Antibody Fv variants against an ABM domain-containing protein from Actinomycetota

Target sequence: MSKVYLFVAIDVKPGKREAFLEKIKVHGAHIRTEAGCESLEIFNDSQNENQVCVWEVWTNRALWDSHMTNAASAAWQKIAVEYVNGEKITVMNSI

Starting Fv: VH: EVQLVQSGAEVKKPGSSVKVSCKASGGTFNRYFISWVRQAPGQGLEWMGAIILITGGANYAQKFQGRVTITADESTSTAYMELSSLRSEDTAVYYCARDLYLTPLPVYWGQGTLVTVSS VL: NFMLTQPHSVSESPGKTVTISCTRSSGSIGDYYVQWYQQRPGSAPTTVIYENDKLPSGVPDRFSGSIDSSSNSASLTISGLKTEDEADYYCQSYDYDEKVSVFGGGTKLTVL

In silico complex, binder last:
């Protein structure tokens, strides 16, 4: 099974990036404890003040899918709705 | 903005299979389910299963386990639902719906695909 | 798994208010967001409420949604009832534990 490499670009509502970062840091810390999460790093976009980026590595697609459909992810939705206007996940291959 | 366009109506014989497509476009998120929901004449909405487009992970209602296969082509933003071993009671309008569980957006519905199963 | 139970039909006169209930059989109604869909004869469903109480663009504000934890139910309320509101209405929630979507059985609203 091959690893999953993700780049996530999150479009945050104007003026809400700093508050969102505090929330996503807590959520990210929990994700790092989930089965198959090998790496998760959170970044500010240095040019776009409304964008937060996440780098993720998962052991395989099955464990990533389990994360995407678990109760913690559903609970995160209730928090994230206050902050987010858009999100694009790019699935990448290692070389 | 968000649009779901389904393949056209089909007439099928008992024992055959049908594959319905659903192309999604628009929106600001690529993390979503495409759900398949059918409605037999005069009946309510019945959920068949769903796929997360970006992972390819599918889940099925117990009633349809073994007869339904849901797949996706991320490059074309298209989901497919294939129902096998068709019976007359499978005559229904089949809808796809774009469901967002990580974002504050409403569910968007396709136009529906009538599948008629008759001899 | 849980079920969502709706009355089979409700009716009310134009200009009045109607409330359609959606009762969850097990677990808490507040665990997962509830959506409401309107379906007119021969048409695809459309969303009238999402995330318990939010209205999509274009839905009149005489539609409202609510949650009641004491009765373990969600409600769709339509005030100032119009003949165009005559339709079938479905509640829906996603069960993240079992990874399935759950629909209510539907309610036929008649405007007399």
């Amino acid at each position: 099974m091959s690893k999953v490499y993700l780049f996530v670009a999150i479009d945050v509502k104007p003026g809400k990036r700093e508050a969102f970062l505090e929330k996503i840091k807590v959520h990210g810390a929990h994700i790092r404890t989930e089965a198959g999460c090998e790496s998760l790093e959170i970044f500010n976009d240095s040019q776009n003040e409304n964008q937060v980026c996440v780098w993720e590595v998962w052991t395989n697609r099955a464990l990533w899918d389990s994360h995407m459909t678990n109760a913690a992810s559903a609970a995160w939705q209730k928090i994230a709705v206050e902050y987010v206007n858009g999100e694009k996940i790019t699935v990448m291959n290692s070389i | 903005e968000v649009q779901l366009v389904q393949s056209g109506a089909e007439v099928k014989k008992p024992g055959s299979s049908v594959k319905v497509s659903c192309k999604a476009s628009g929106g600001t998120f690529n993390r979503y389910f495409i759900s398949w929901v059918r409605q037999a004449p005069g009946q309510g909405l019945e959920w068949m299963g769903a796929i997360i487009l970006i992972t390819g992970g599918a889940n099925y209602a117990q009633k349809f386990q073994g007869r339904v296969t849901i797949t996706a082509d991320e490059s074309t933003s298209t989901a497919y639902m294939e129902l096998s071993s068709l019976r007359s009671e499978d005559t229904a309008v089949y809808y796809c719906a774009r469901d967002l569980y990580l974002t504050p957006l409403p569910v968007y519905w396709g136009q529906g695909t009538l599948v008629t199963v008759s001899s | 798994n849980f079920m969502l139970t709706q009355p089979h039909s409700v009716s009310e006169s134009p200009g009045k208010t109607v409330t359609i209930s959606c009762t969850r059989s097990s677990g808490s109604i507040g665990d997962y967001y509830v959506q409401w869909y309107q379906q007119r004869p021969g048409s695809a469903p459309t969303t009238v409420i999402y995330e318990n109480d939010k209205l999509p663009s274009g839905v009149p504000d005489r539609f409202s949604g609510s949650i009641d934890s004491s009765s373990n139910s969600a409600s769709l309320t339509i005030s100032g009832l119009k003949t165009e509101d005559e339709a079938d209405y479905y509640c829906q929630s996603y069960d993240y534990d079992e990874k399935v979507s759950v629909f209510g059985g539907g309610t036929k609203l008649t405007v007399l």

Heavy- and light-chain residues carry the prefixes H: and L:, and target residues carry none. Numbering is sequential along each chain. All structures and outcomes were computed, so they are plausible estimates and not measurements.

The site spanned a helical stretch from Arg61 to Glu82 and a strand running through Glu87 and Ile89. In the starting model, CDR-H1 hydrogen-bonded to the strand's backbone, CDR-H2 lay against Trp64, Asp65, Met68 and Thr69, and CDR-H3 and the light chain touched the helical surface from Thr69 to Val81.

1. Proline in place of H:Ile52 ranked far worse than the starting design. The CDR-H2 isoleucine had rested against Met68 and Thr69, and the variant could not be placed reliably on the target. Proline restricts the backbone and lacks an amide hydrogen, so it may have distorted the loop.

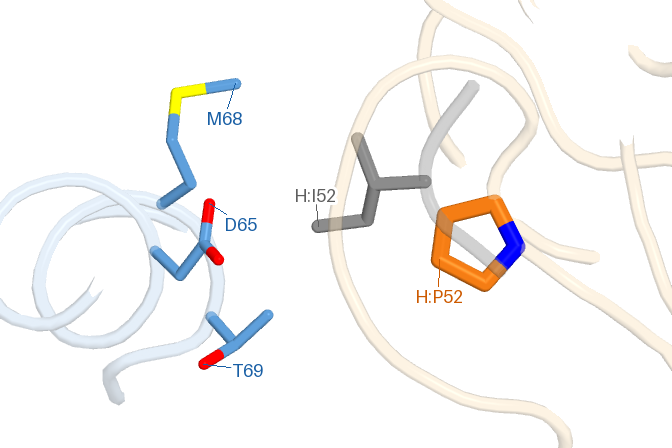
Proline (orange, new) in place of H:Ile52 (gray, old) is shown with target residues Asp65, Met68 and Thr69 (blue). Each close-up shows one of several predicted models, with close polar atoms joined by dashes; the discussion ignores those that don't recur across predictions.

2. Asparagine in place of H:Leu105 scored below the starting design. Neither residue made steady target contact from this CDR-H3 position. Elsewhere, CDR-H1 packing rearranged, H:Ile54 lost its backbone hydrogen bond to Arg61, and L:Tyr33 left Lys78, suggesting that the leucine supported the binding loops indirectly.

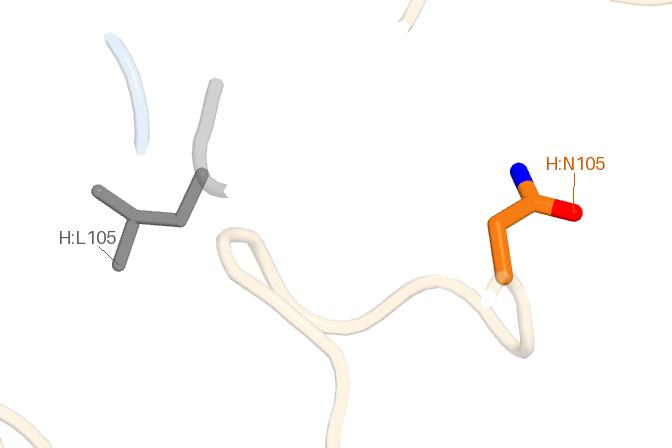
Asparagine in place of H:Leu105 is shown with the old binder laid onto the new pose.

3. Glutamate in place of H:Thr55 was strongly disfavored by the calculation. The CDR-H2 threonine had packed against Trp64 and Asp65 and hydrogen-bonded to the latter; with glutamate, no dependable complex emerged. A longer, negative side chain probably crowded this spot and repelled the aspartate.

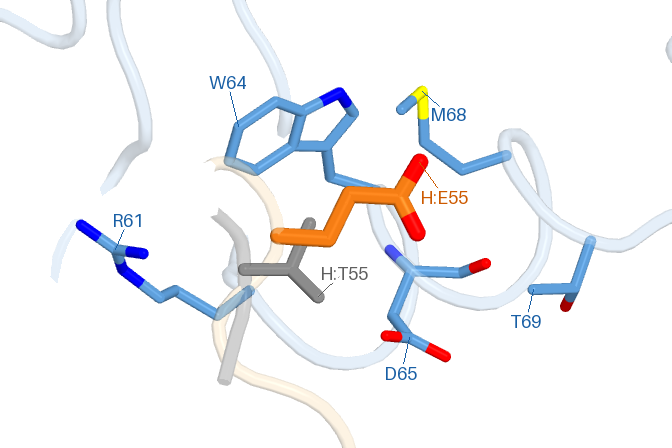
Glutamate in place of H:Thr55 is overlaid on the earlier pose beside Arg61, Trp64, Asp65, Met68 and Thr69.

4. A variant with leucine in place of H:Ile52, glutamine in place of L:Tyr32, aspartate in place of L:Asn52 and serine in place of L:Tyr96 ranked better and became the best design so far. H:Leu52 kept the hydrophobic contact with Met68 but not the contact with Thr69, and L:Ser96 gave up the tyrosine's packing against Ala74. The other two positions had no steady target contact before or after. These contacts did not explain the gain, and no single mutation could be credited.

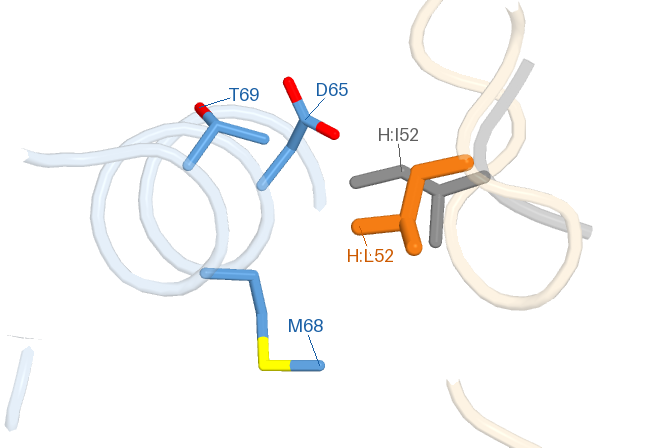
Leucine in place of H:Ile52 is shown with Asp65, Met68 and Thr69.

5. Leucine in place of L:Glu98 was predicted to be harmless but no improvement, and was not kept. Neither side chain engaged the target steadily from CDR-L3, which may be why removing the charge mattered little.

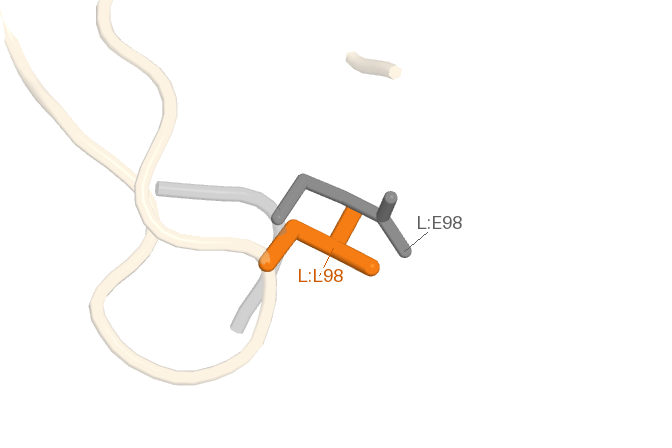
Leucine in place of L:Glu98 is shown with no target residue near enough to draw.

6. Isoleucine in place of H:Thr28 ranked worse than the best design so far. The CDR-H1 threonine had hydrogen-bonded to the Asn85 backbone and paired its own backbone with that of Glu87. Isoleucine, which has no hydroxyl, only grazed this stretch, and neighboring H:Phe29 lost Val84. The loop probably sat less snugly along the strand.

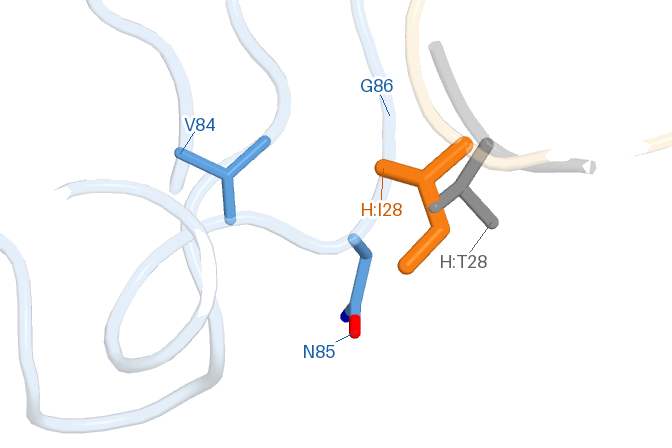
Isoleucine in place of H:Thr28 is shown with Val84, Asn85 and Gly86, with the old binder laid onto the new pose.

7. Glycine in place of H:Phe29 scored about level with the best design so far and was not kept. The ring had covered Val84 through Glu87, whereas glycine merely brushed Glu87 and Lys88. The pose shifted: H:Thr28 lost its hydrogen bonds, H:Arg31 traded packing against Ile89 for packing and a backbone hydrogen bond with Glu87, and H:Thr55 reached Met68. The new contacts may have offset the losses.

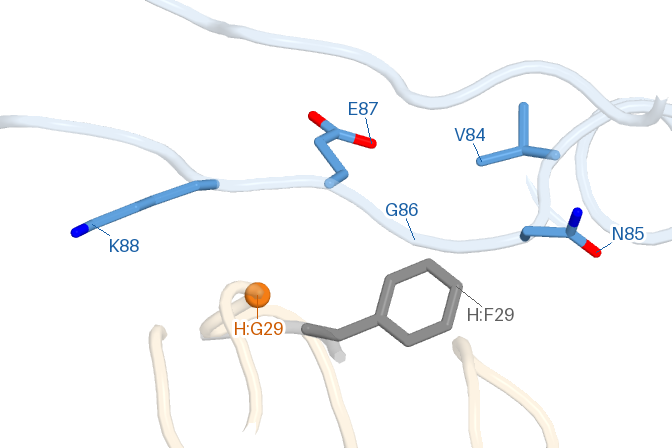
Glycine in place of H:Phe29 is shown with Val84 through Lys88.

8. Leucine in place of H:Phe33 was predicted to be harmful. The CDR-H1 ring had lain against Thr69, which the smaller leucine apparently could not reach. New contacts from H:Leu102 to Thr69 and from H:Pro104 to Val81 did not make up the difference.

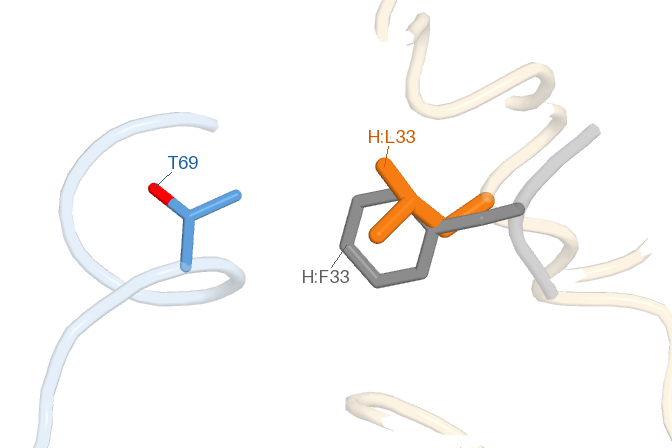
Leucine in place of H:Phe33 is shown with Thr69.

9. Methionine in place of H:Phe29 scored far below the best design so far. It retained Val84 and Gly86 but lost Asn85 and Glu87. Since glycine had shed more packing without penalty, these losses alone did not explain so large a drop.

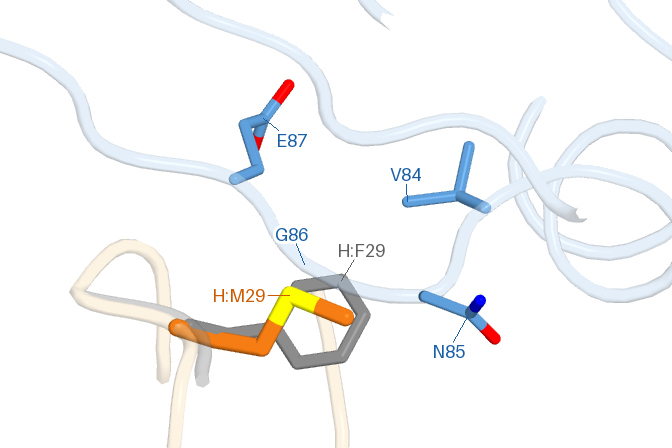
Methionine in place of H:Phe29 is shown with Val84 through Glu87.

10. Tyrosine in place of H:Arg31 ranked far worse. This CDR-H1 arginine had lain against Met68 and Ile89 and formed a salt bridge with Glu87; without it, the binding mode became uncertain. The spot seemed to suit a long, flexible stem with a positive tip, which a neutral ring cannot supply.

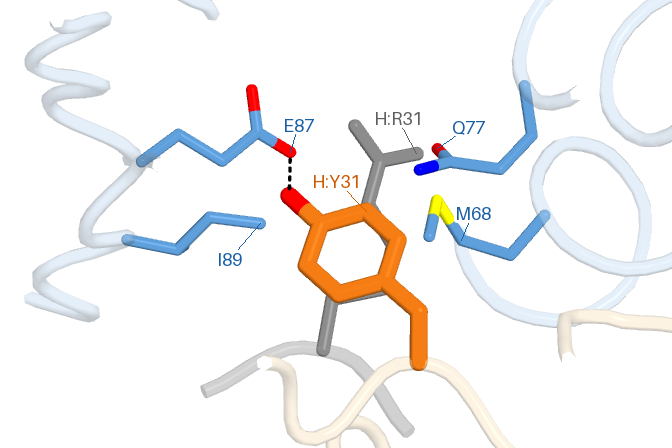
Tyrosine in place of H:Arg31 is shown with Met68, Gln77, Glu87 and Ile89.

11. Asparagine in place of H:Phe29 was disfavored. Of the ring's partners from Val84 to Glu87, only Glu87 remained. One reading was that a flat ring fitted the strand and glycine let the loop resettle, while asparagine and methionine did neither.

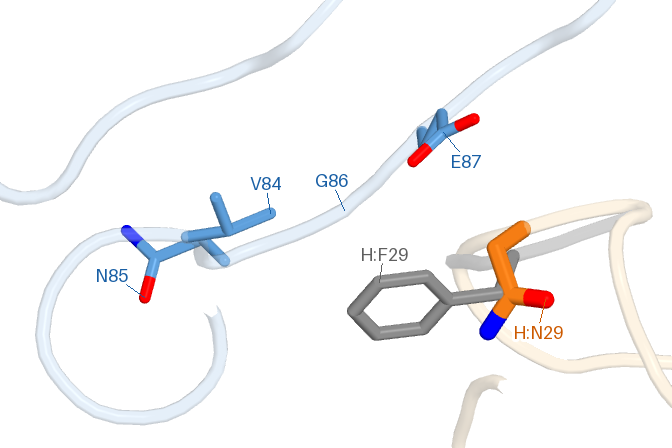
Asparagine in place of H:Phe29 is shown with Val84 through Glu87.

12. Methionine in place of H:Ile54 scored below the best design so far. Both residues made a backbone hydrogen bond to Arg61 and touched the hydrophobic patch of Trp64, Ile89 and Val91, but H:Asn30 lost its packing against Ile89. The branched, less flexible isoleucine may have fitted better, though the contacts offered little evidence.

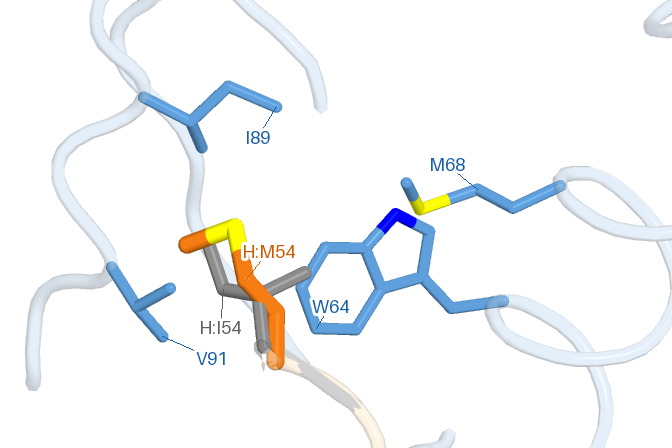
Methionine in place of H:Ile54 is shown with Trp64, Met68, Ile89 and Val91.

13. Glycine in place of H:Leu102 was favored by the calculation and carried forward. By this stage the CDR-H3 leucine only skimmed Met68 and Gln77, and glycine skimmed just Gln77. The gains lay in the light chain: L:Tyr33 hydrogen-bonded to the Lys78 backbone, and both it and L:Glu51 packed against Val81. Removing an underused side chain, or freeing the backbone, probably let the light chain settle closer.

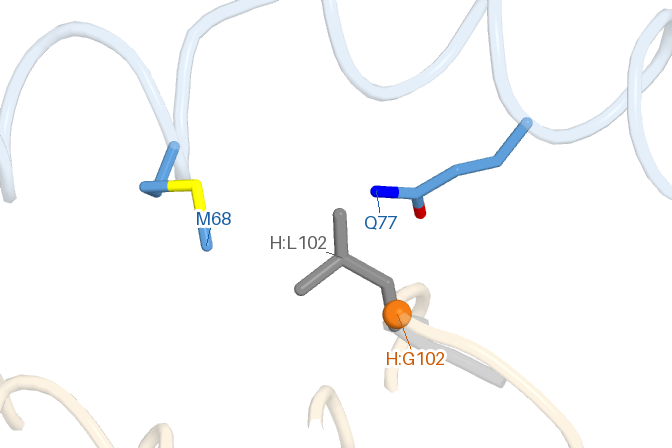
Glycine in place of H:Leu102 is shown with Met68 and Gln77.

14. Glutamate in place of H:Thr55, now made in the updated design, again ranked far worse. Threonine had contacted Trp64, Asp65 and Met68, hydrogen-bonding to Asp65 and, through its backbone, to Arg61. The variant once more had no trustworthy placement, consistent with a poor tolerance for bulk or negative charge beside Asp65.

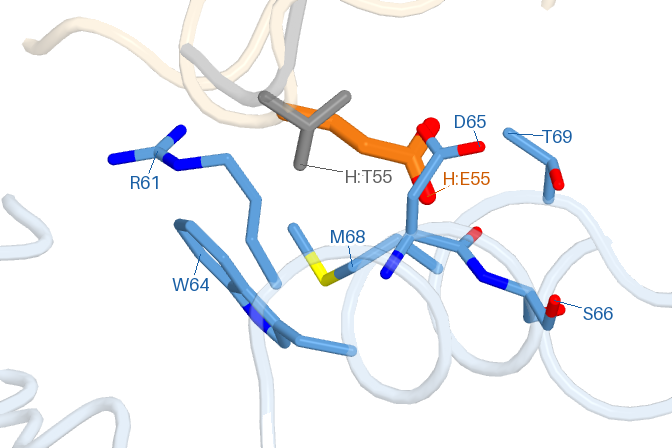
Glutamate in place of H:Thr55 is overlaid on the earlier pose beside Arg61, Trp64, Asp65, Ser66, Met68 and Thr69.

15. Together, glutamate in place of H:Leu52, serine in place of L:Gly30, aspartate in place of L:Glu51 and alanine in place of L:Ser96 were predicted to be very harmful. H:Glu52 lost Met68 and only grazed Thr69, L:Ser30 lost the glycine's backbone hydrogen bond to Lys78, and L:Ala96 lost Ala71. The shorter L:Asp51 no longer sat close to the like-charged Glu82, but scarcely reached Val81. H:Phe33 also left Thr69, and H:Thr55 lost its Trp64 packing and Asp65 hydrogen bond. A charge beside hydrophobic Met68 was a plausible cause, but the mutations were not tested separately.

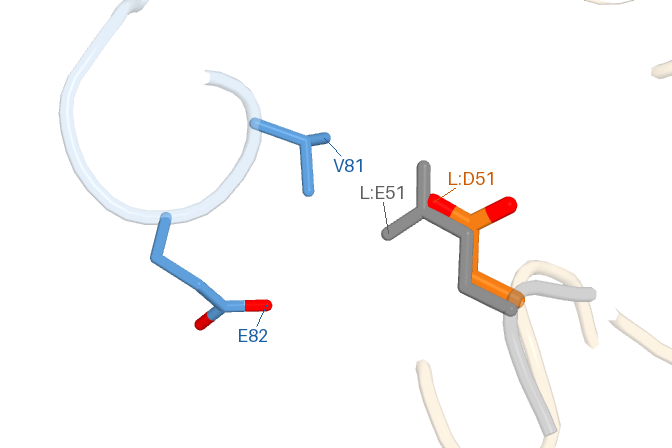
Aspartate in place of L:Glu51 is shown with Val81 and Glu82.

16. Phenylalanine in place of L:Tyr33 scored above the best design so far and was kept. The CDR-L1 ring still lay against Lys78 and Val81, though the hydrogen bond to the Lys78 backbone was gone. In CDR-H1, H:Arg31 gained a hydrogen bond to Gln77 and packing against Glu87, H:Phe29 exchanged Val84 for Asp11, and H:Thr28 lost its strand hydrogen bonds. Nonpolar packing seemed to matter more than the hydroxyl, although the gain may also have come from the distant adjustments.

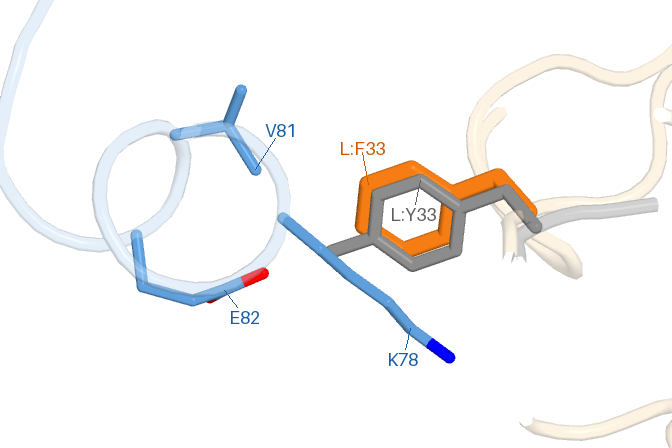
Phenylalanine in place of L:Tyr33 is shown with Lys78, Val81 and Glu82.

The best design overall combined H:Leu52, H:Gly102, L:Gln32, L:Phe33, L:Asp52 and L:Ser96. It ranked far better than the start, and its interface was predicted with confidence.

Final Fv: VH: EVQLVQSGAEVKKPGSSVKVSCKASGGTFNRYFISWVRQAPGQGLEWMGAILLITGGANYAQKFQGRVTITADESTSTAYMELSSLRSEDTAVYYCARDLYGTPLPVYWGQGTLVTVSS VL: NFMLTQPHSVSESPGKTVTISCTRSSGSIGDQFVQWYQQRPGSAPTTVIYEDDKLPSGVPDRFSGSIDSSSNSASLTISGLKTEDEADYYCQSYDSDEKVSVFGGGTKLTVL

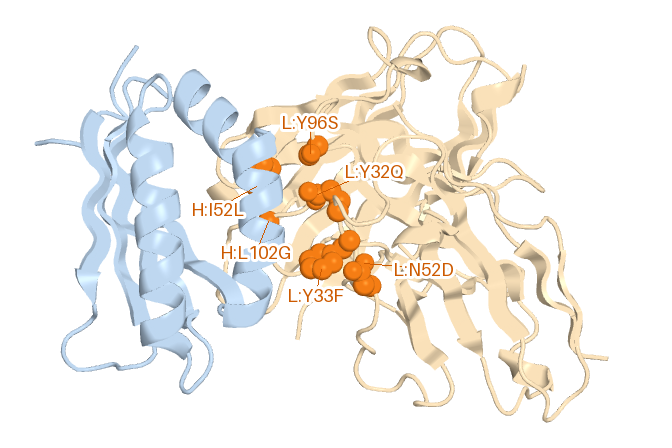
The whole final complex is shown with the target pale blue, the binder pale orange and the side chains that differ from the start as orange spheres.

Along the target's strand, the predictions favored backbone pairing by H:Asn30 and a long, positive side chain at H:Arg31 for Glu87. H:Phe29 was preferred to methionine or asparagine, though glycine was tolerated. H:Thr28 was preferred to isoleucine, although its hydrogen bonds did not persist. Around Trp64, Met68 and Thr69, the predictions favored a ring at H:Phe33, branched hydrophobic residues at H:Leu52 and H:Ile54, and a small hydroxyl-bearing residue at H:Thr55 for Asp65.

Near Lys78 and Val81, they favored a nonpolar ring at L:Phe33, with H:Gly102 apparently making room. In the final model H:Tyr101 also hydrogen-bonded to Gln77 and Glu87, L:Lys54 paired with Glu82, and L:Lys99 hydrogen-bonded to Thr69, but these positions, like H:Asn30, were never varied. The clearest things to avoid for predicted binding were glutamate in place of H:Thr55, proline at H:52, tyrosine in place of H:Arg31, methionine in place of H:Phe29 and, less certainly, an acidic residue facing Met68.